The target is a SUKH-4 immunity protein from a toxin-antitoxin system of the bacterium Frondihabitans. Its binding site combines a charged helical face, bordered by the N-terminal loop, with an extended loop and a more hydrophobic helix. The binder is an 83-residue minibinder.

Target sequence: MAGDARFGIELDEHSGETHPGDGPAETQLVAGEEMSIVGHVWSRDAERIVQAPDGRVLIIDPSGANPALLNTGLDKTEAFLEAFRVFYLGDRPPVVPQMTVAEARERLAALQRGETLADPVAPAAAPRADRVAILRQTLTEQDAMSIAPGTWWSRILQRPEFDA

Starting binder: GLSLVKRRLANGRRYSAELFRDERGGWELRLRVIVEGKFFPVVIYIYSERTFERKIRELRELFPDLADSLRSEKDVVFREMRR

A model of the two together, with the target as the first chain:
Amino acid sequence: MAGDARFGIELDEHSGETHPGDGPAETQLVAGEEMSIVGHVWSRDAERIVQAPDGRVLIIDPSGANPALLNTGLDKTEAFLEAFRVFYLGDRPPVVPQMTVAEARERLAALQRGETLADPVAPAAAPRADRVAILRQTLTEQDAMSIAPGTWWSRILQRPEFDA
Amino acid sequence: GLSLVKRRLANGRRYSAELFRDERGGWELRLRVIVEGKFFPVVIYIYSERTFERKIRELRELFPDLADSLRSEKDVVFREMRR
């Protein structure tokens, strides 16, 4: 699965949100605690992603056994997926200009100050080692507990592309 | 890609938004915004409705009319993503 920034992770379209016409969120018991099913890894028959009442996001097998921390919150899981996507984008960067919302904020602020703006450019290619460093820093800043040894993400980070 | 929004505002701002399937299995929202003749080619990656709502809130701080237009297209976006 090299190059798959989602690693089989599929979050339910309405995770953590009420959606019209649907009944109550689907739940499952995990170690005696009722948790919301918020996604799966590869298929719902392989591994499920659940959210505990305290906000933790866990991966379980379908029986509810062997829960493992994925992230300390669902927004952190999404931030991780985005960080990995950015990492893999660097292997084949876009050839057209683009920027993030944060870069657009800075650019708009500069325009409002009357500064001369350069034309937007396509993202520069960066060496993989530099991108690994940025990835690891981002993951640590977002959710350090979730990359500690023994975690699900720590096994992802053992893949060869992250040996910078 | 699926065109979602194309607007020209009275204040001279112009914006459009298009939804693309990324070749690596994700979804990206490509925004083209022009403010005072300057181009802002913004790209947003979407993994879920939660991501969409968060990114739209962030976008609203910069381009409120575009963000509101995108939010009104939410059902179209998620219908396309399910295809």

At the outset, the binder's fourth strand pairs its backbone with target M99, and binder F40 rests against target A104, R107, L108 and L111. The binder's next loop and first helix face the charged patch around target E78, E82 and R85.

Each variant is built on the best design so far, called the template, and compared with it. All structures and binding outcomes here are computed predictions, with no measurements behind them.

## Variant 1: G26F

Predicted binding after G26F is better than that of the starting design. Glycine, on the binder's third strand, only grazes target R85, whereas phenylalanine lies against target A5, R6 and R85. Arginine has a hydrocarbon stem and a flat head that both suit an aromatic neighbor, so the ring probably fills useful space.

Elsewhere, binder R21 gains a salt bridge with target E10, and binder Y47 a hydrogen bond to target E82. G26F joins the template.

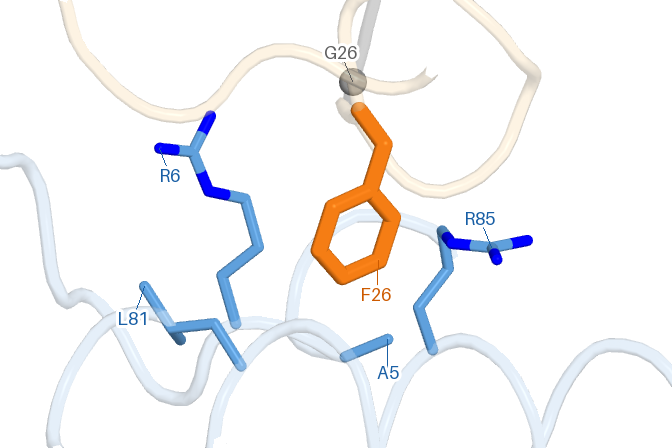
G26F beside target A5, R6, L81 and R85, with the old side chain in gray, the new one in orange and target residues in blue. Only one of the repeated predictions is pictured each time, with dashes for its possible hydrogen bonds; the discussion ignores those that don't recur across predictions.

## Variant 2: S48Y

S48Y is predicted to leave the binder holding the target less tightly. The loop serine hydrogen bonds to target E78, and tyrosine trades that bond for contact with target L11 and L81. The link from binder R21 to target E10 also goes, as does a hydrogen bond from the binder's G25 backbone to target R6. A small polar group seems to fit better here, and the serine stays.

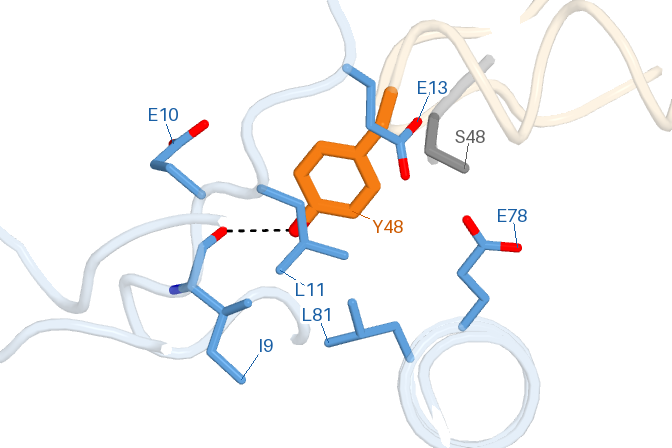
S48Y with target I9, E10, L11, E13, E78 and L81.

## Variant 3: R82V

When you put R82V into the binder, computed affinity falls sharply. This arginine, on the binder's second helix, forms a salt bridge with target E13. Valine is short and uncharged, and makes no lasting contact with the target. Losing the charge pair is a likely cause, though the links made by binder R21 and G25 disappear too. The template keeps its arginine.

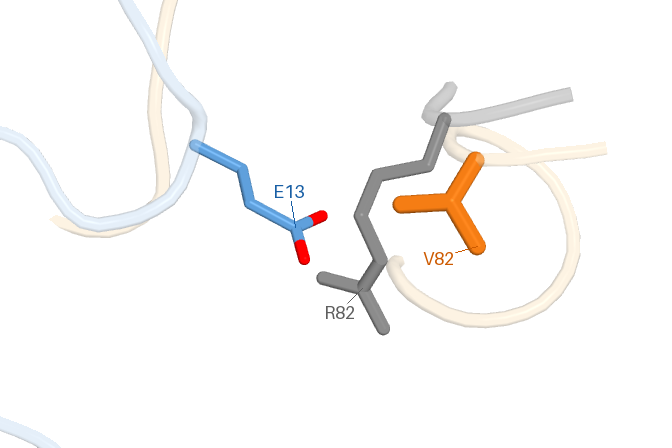
R82V with target E13.

## Variant 4: T51F

Modelled binding after T51F is far worse than the template's. Threonine, on the binder's first helix, just brushes target E78, while phenylalanine leans on target E82. A bulky nonpolar ring has little to offer these carboxylates and may shift the binder, which would fit the loss of the binder's R21 and G25 links. The mutation is dropped.

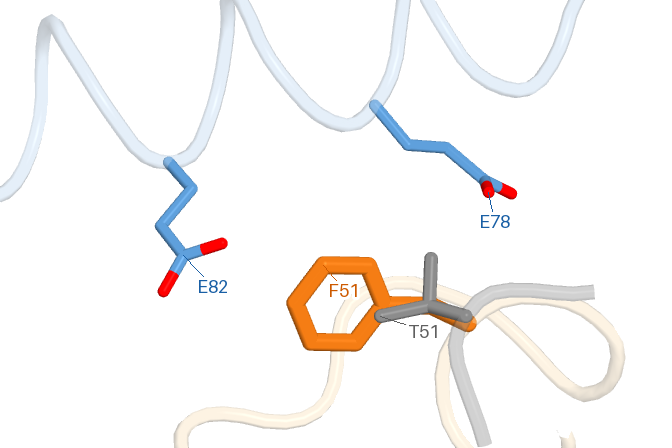
T51F with target E78 and E82.

## Variant 5: Y45R and R50E

Together, Y45R and R50E are expected to leave the binder gripping much less tightly. Binder Y45 lies against target R85, and arginine keeps that contact but brings positive charges together. Binder R50 has a salt bridge with target E78, which glutamate turns into a meeting of negative charges. Repulsion is plausible at both sites, but their shares of the damage cannot be separated. Neither mutation is kept.

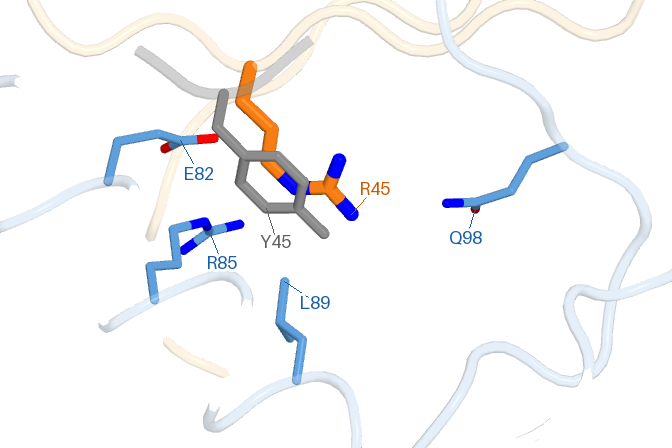
Y45R with target E82, R85, L89 and Q98.

## Variant 6: R13I

With R13I in the binder, predicted affinity holds about steady. Neither arginine nor isoleucine makes a persistent target contact from this spot on the second strand, which probably explains why such a big change in chemistry matters so little. Binder F40 loses touch with target M99 at no evident cost. The template stays as it is.

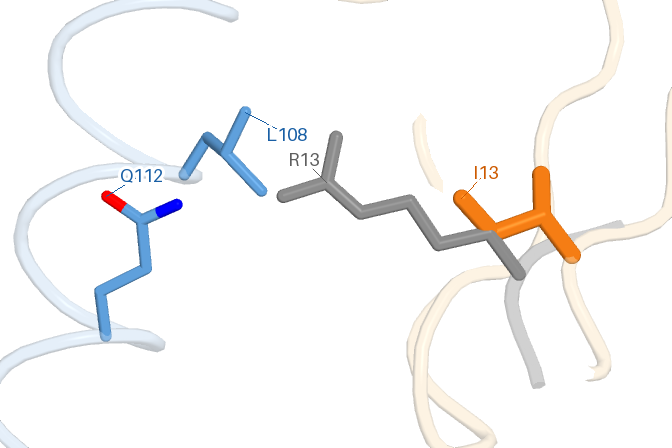
R13I with target L108 and Q112.

## Variant 7: Y47F

Computed binding after Y47F is worse than that of the template. This loop tyrosine sits against target L81 and E82 and hydrogen bonds to target E82 and R85. Phenylalanine preserves the packing but has no hydroxyl, and the bonds vanish. That suggests the polar tip is useful on this charged face. Salt bridges gained elsewhere do not compensate, and Y47 remains.

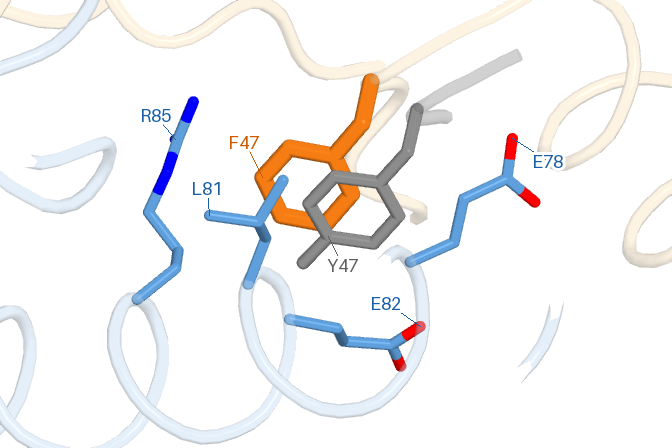
Y47F with target E78, L81, E82 and R85.

## Variant 8: F26R

F26R is predicted to loosen the binder's hold. In place of the ring's contacts with target A5, R6 and R85, arginine touches target D4 and R85 and hydrogen bonds to the backbone of target G3. It also sets a positive charge beside target R85, and the binder's R21 and G25 links are lost. This arginine-lined spot appears to prefer a neutral ring, so F26 stays.

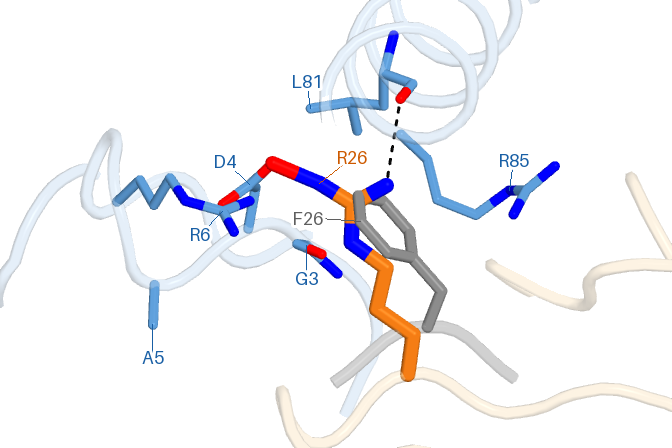
F26R with target G3, D4, A5, R6, L81 and R85.

## Variant 9: E58Q

When you put E58Q into the binder's first helix, modelled affinity falls. Both side chains only skim target V101 and R105, so the direct contacts do not explain the result. Removing a negative charge near target R105 may matter, as may the lost links from binder R21 to target E10 and from binder Y47 to target R85. The glutamate is retained.

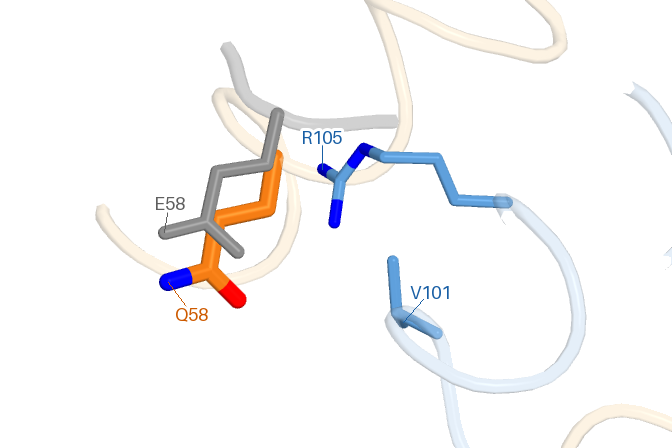
E58Q with target V101 and R105.

## Variant 10: Y45D and L62Y

Predicted binding after Y45D and L62Y is worse than the template's. Aspartate keeps the old tyrosine's contact with target R85 and adds a salt bridge to it, but also lands near the like charge of target E82. On the binder's first helix, L62 nestles against target A104, R105 and L108, of which tyrosine retains only R105.

Binder Y47 also loses its hydrogen bonds, and binder E61 its salt bridge with target R105. Either mutation could be responsible, and neither is carried forward.

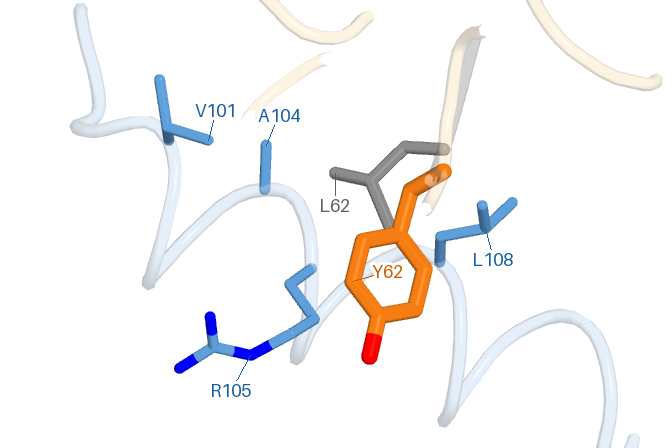
L62Y with target V101, A104, R105 and L108.

## Variant 11: R24W

R24W is expected to leave the binder holding the target more tightly. The loop arginine touches target A5 and Y88. Tryptophan keeps those contacts, reaches target D91 and hydrogen bonds to the backbone of target Y88, while its own backbone pairs with that of target A5. The broad, rigid ring probably settles this loop between the target's N-terminus and the end of the charged helix. R24W joins G26F in the template.

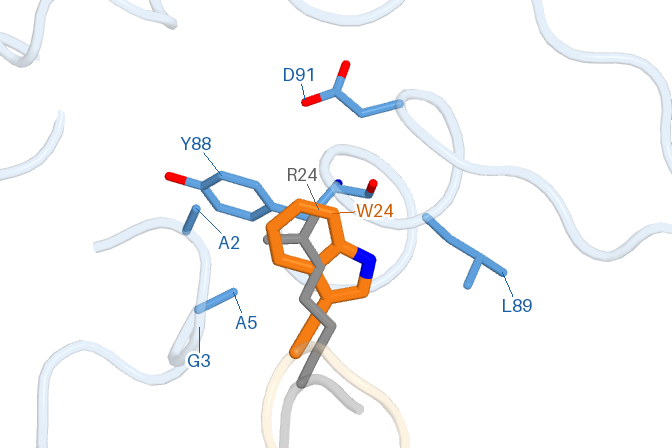
R24W with target A2, G3, A5, Y88, L89 and D91.

## Variant 12: W24Y and Y47F

Put W24Y and Y47F into the binder, and computed affinity drops steeply. Tyrosine at position 24 still touches target A5 and Y88, but lacks tryptophan's hydrogen bonds and its contact with target D91. Phenylalanine at position 47 again gives up the bonds to target E82 and R85. Y47F alone hurts the earlier template, and W24Y may add to the harm, though it is not tested alone. Both are discarded.

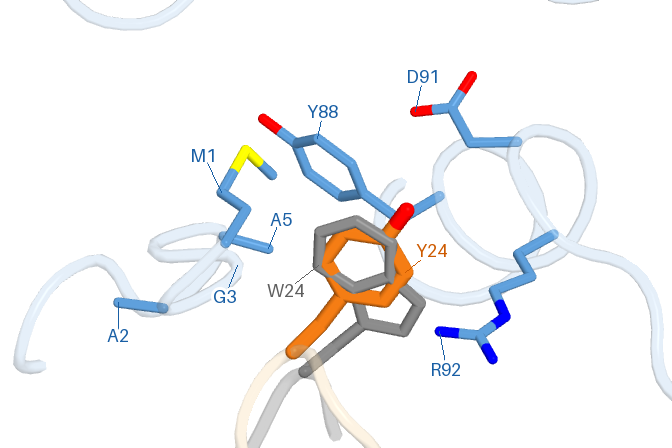
W24Y with target M1, A2, G3, A5, Y88, D91 and R92.

## Variant 13: Y45F

Modelled binding after Y45F is worse than that of the template. Phenylalanine lies against target R85 as tyrosine does, and also reaches target L89. No contact is lost with the hydroxyl, so the contacts leave this decline unexplained. The template is unchanged.

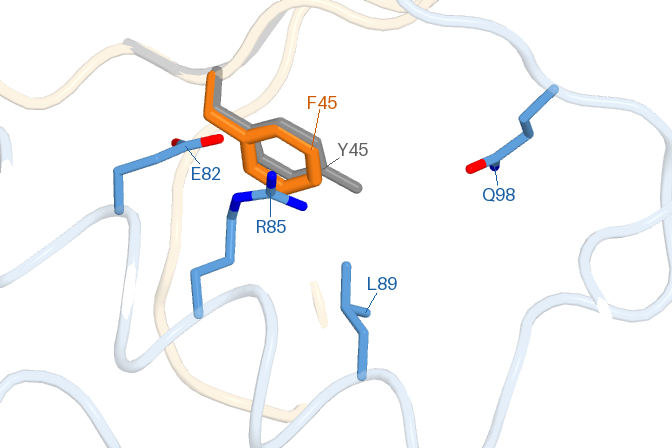
Y45F with target E82, R85, L89 and Q98.

## Variant 14: K38V

K38V is predicted to leave the binder attached about as tightly as before. Lysine, on the fourth strand, rests on target L111 and L117, and valine does the same. The leucines presumably need only some hydrocarbon, which either residue supplies. Binder W24 loses its hydrogen bond to target Y88, and binder E36 its contact with target L111, without a clear penalty. With no gain, the lysine stays.

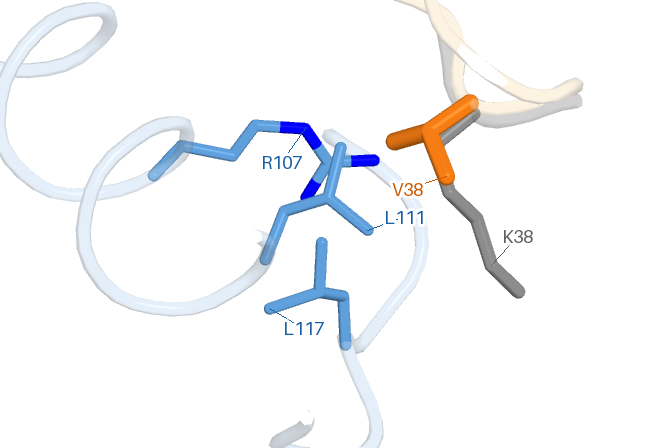
K38V with target R107, L111 and L117.

## Variant 15: Y45P and L62I

When you put Y45P and L62I into the binder, predicted affinity rises. Each new residue keeps its predecessor's partners: target R85 for proline, and target A104, R105 and L108 for isoleucine. Target R85 gains a salt bridge with binder E28 and loses its hydrogen bond with binder Y47.

That salt bridge also appears in variant 10, so it is no guarantee of improvement. Proline may stiffen the end of the strand, or isoleucine may fit the target helix more snugly, but neither can be credited alone. Both are kept.

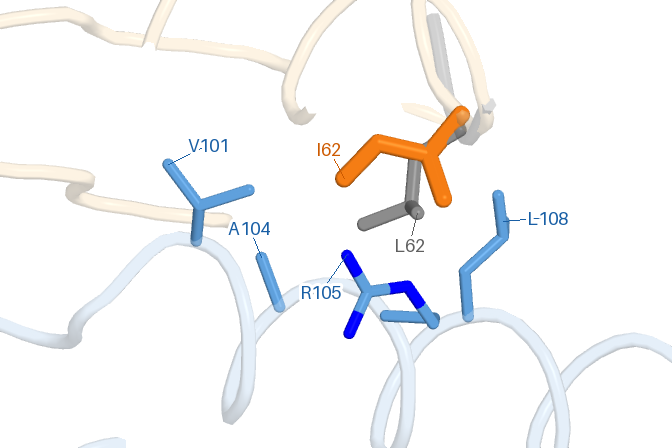
L62I with target V101, A104, R105 and L108.

## What this target wants

The best design carries G26F, R24W, Y45P and L62I. It is predicted to bind far better than the starting design, and its interface is modelled with confidence.

Final binder: GLSLVKRRLANGRRYSAELFRDEWGFWELRLRVIVEGKFFPVVIPIYSERTFERKIRELREIFPDLADSLRSEKDVVFREMRR

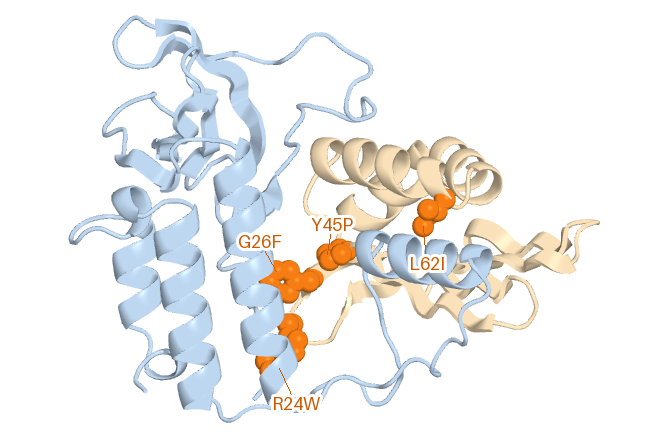
The whole final complex, with the target in pale blue, the binder in pale orange and the side chains that differ from the start as orange spheres.

The predictions favor a binder anchored by a strand, with the backbones of binder P41 and V43 paired to target M99. Beside it, hydrophobic side chains at binder positions 40 and 62 cover the target helix around A104 and L108. The strand's central residues are never mutated, so their role is inferred from the structure. Proline at binder position 45 and isoleucine at 62 are favored as a pair, while position 38 accepts lysine or valine.

Near the target's N-terminal loop, the predictions favor large aromatics: tryptophan at binder position 24 against target A5, Y88 and D91, and phenylalanine at 26 against target R6 and R85. On the acidic part of the site they favor hydroxyl groups, with binder Y47 bonding to target E82 and binder S48 and T51 to target E78. They also favor keeping binder E58, and keeping binder R82 within reach of target E13 or E17.

The changes to avoid, on these predictions, are bulky rings at binder positions 48 and 51, phenylalanine in place of tyrosine at 45 or 47, and probably any like charge set beside target R85 or E78.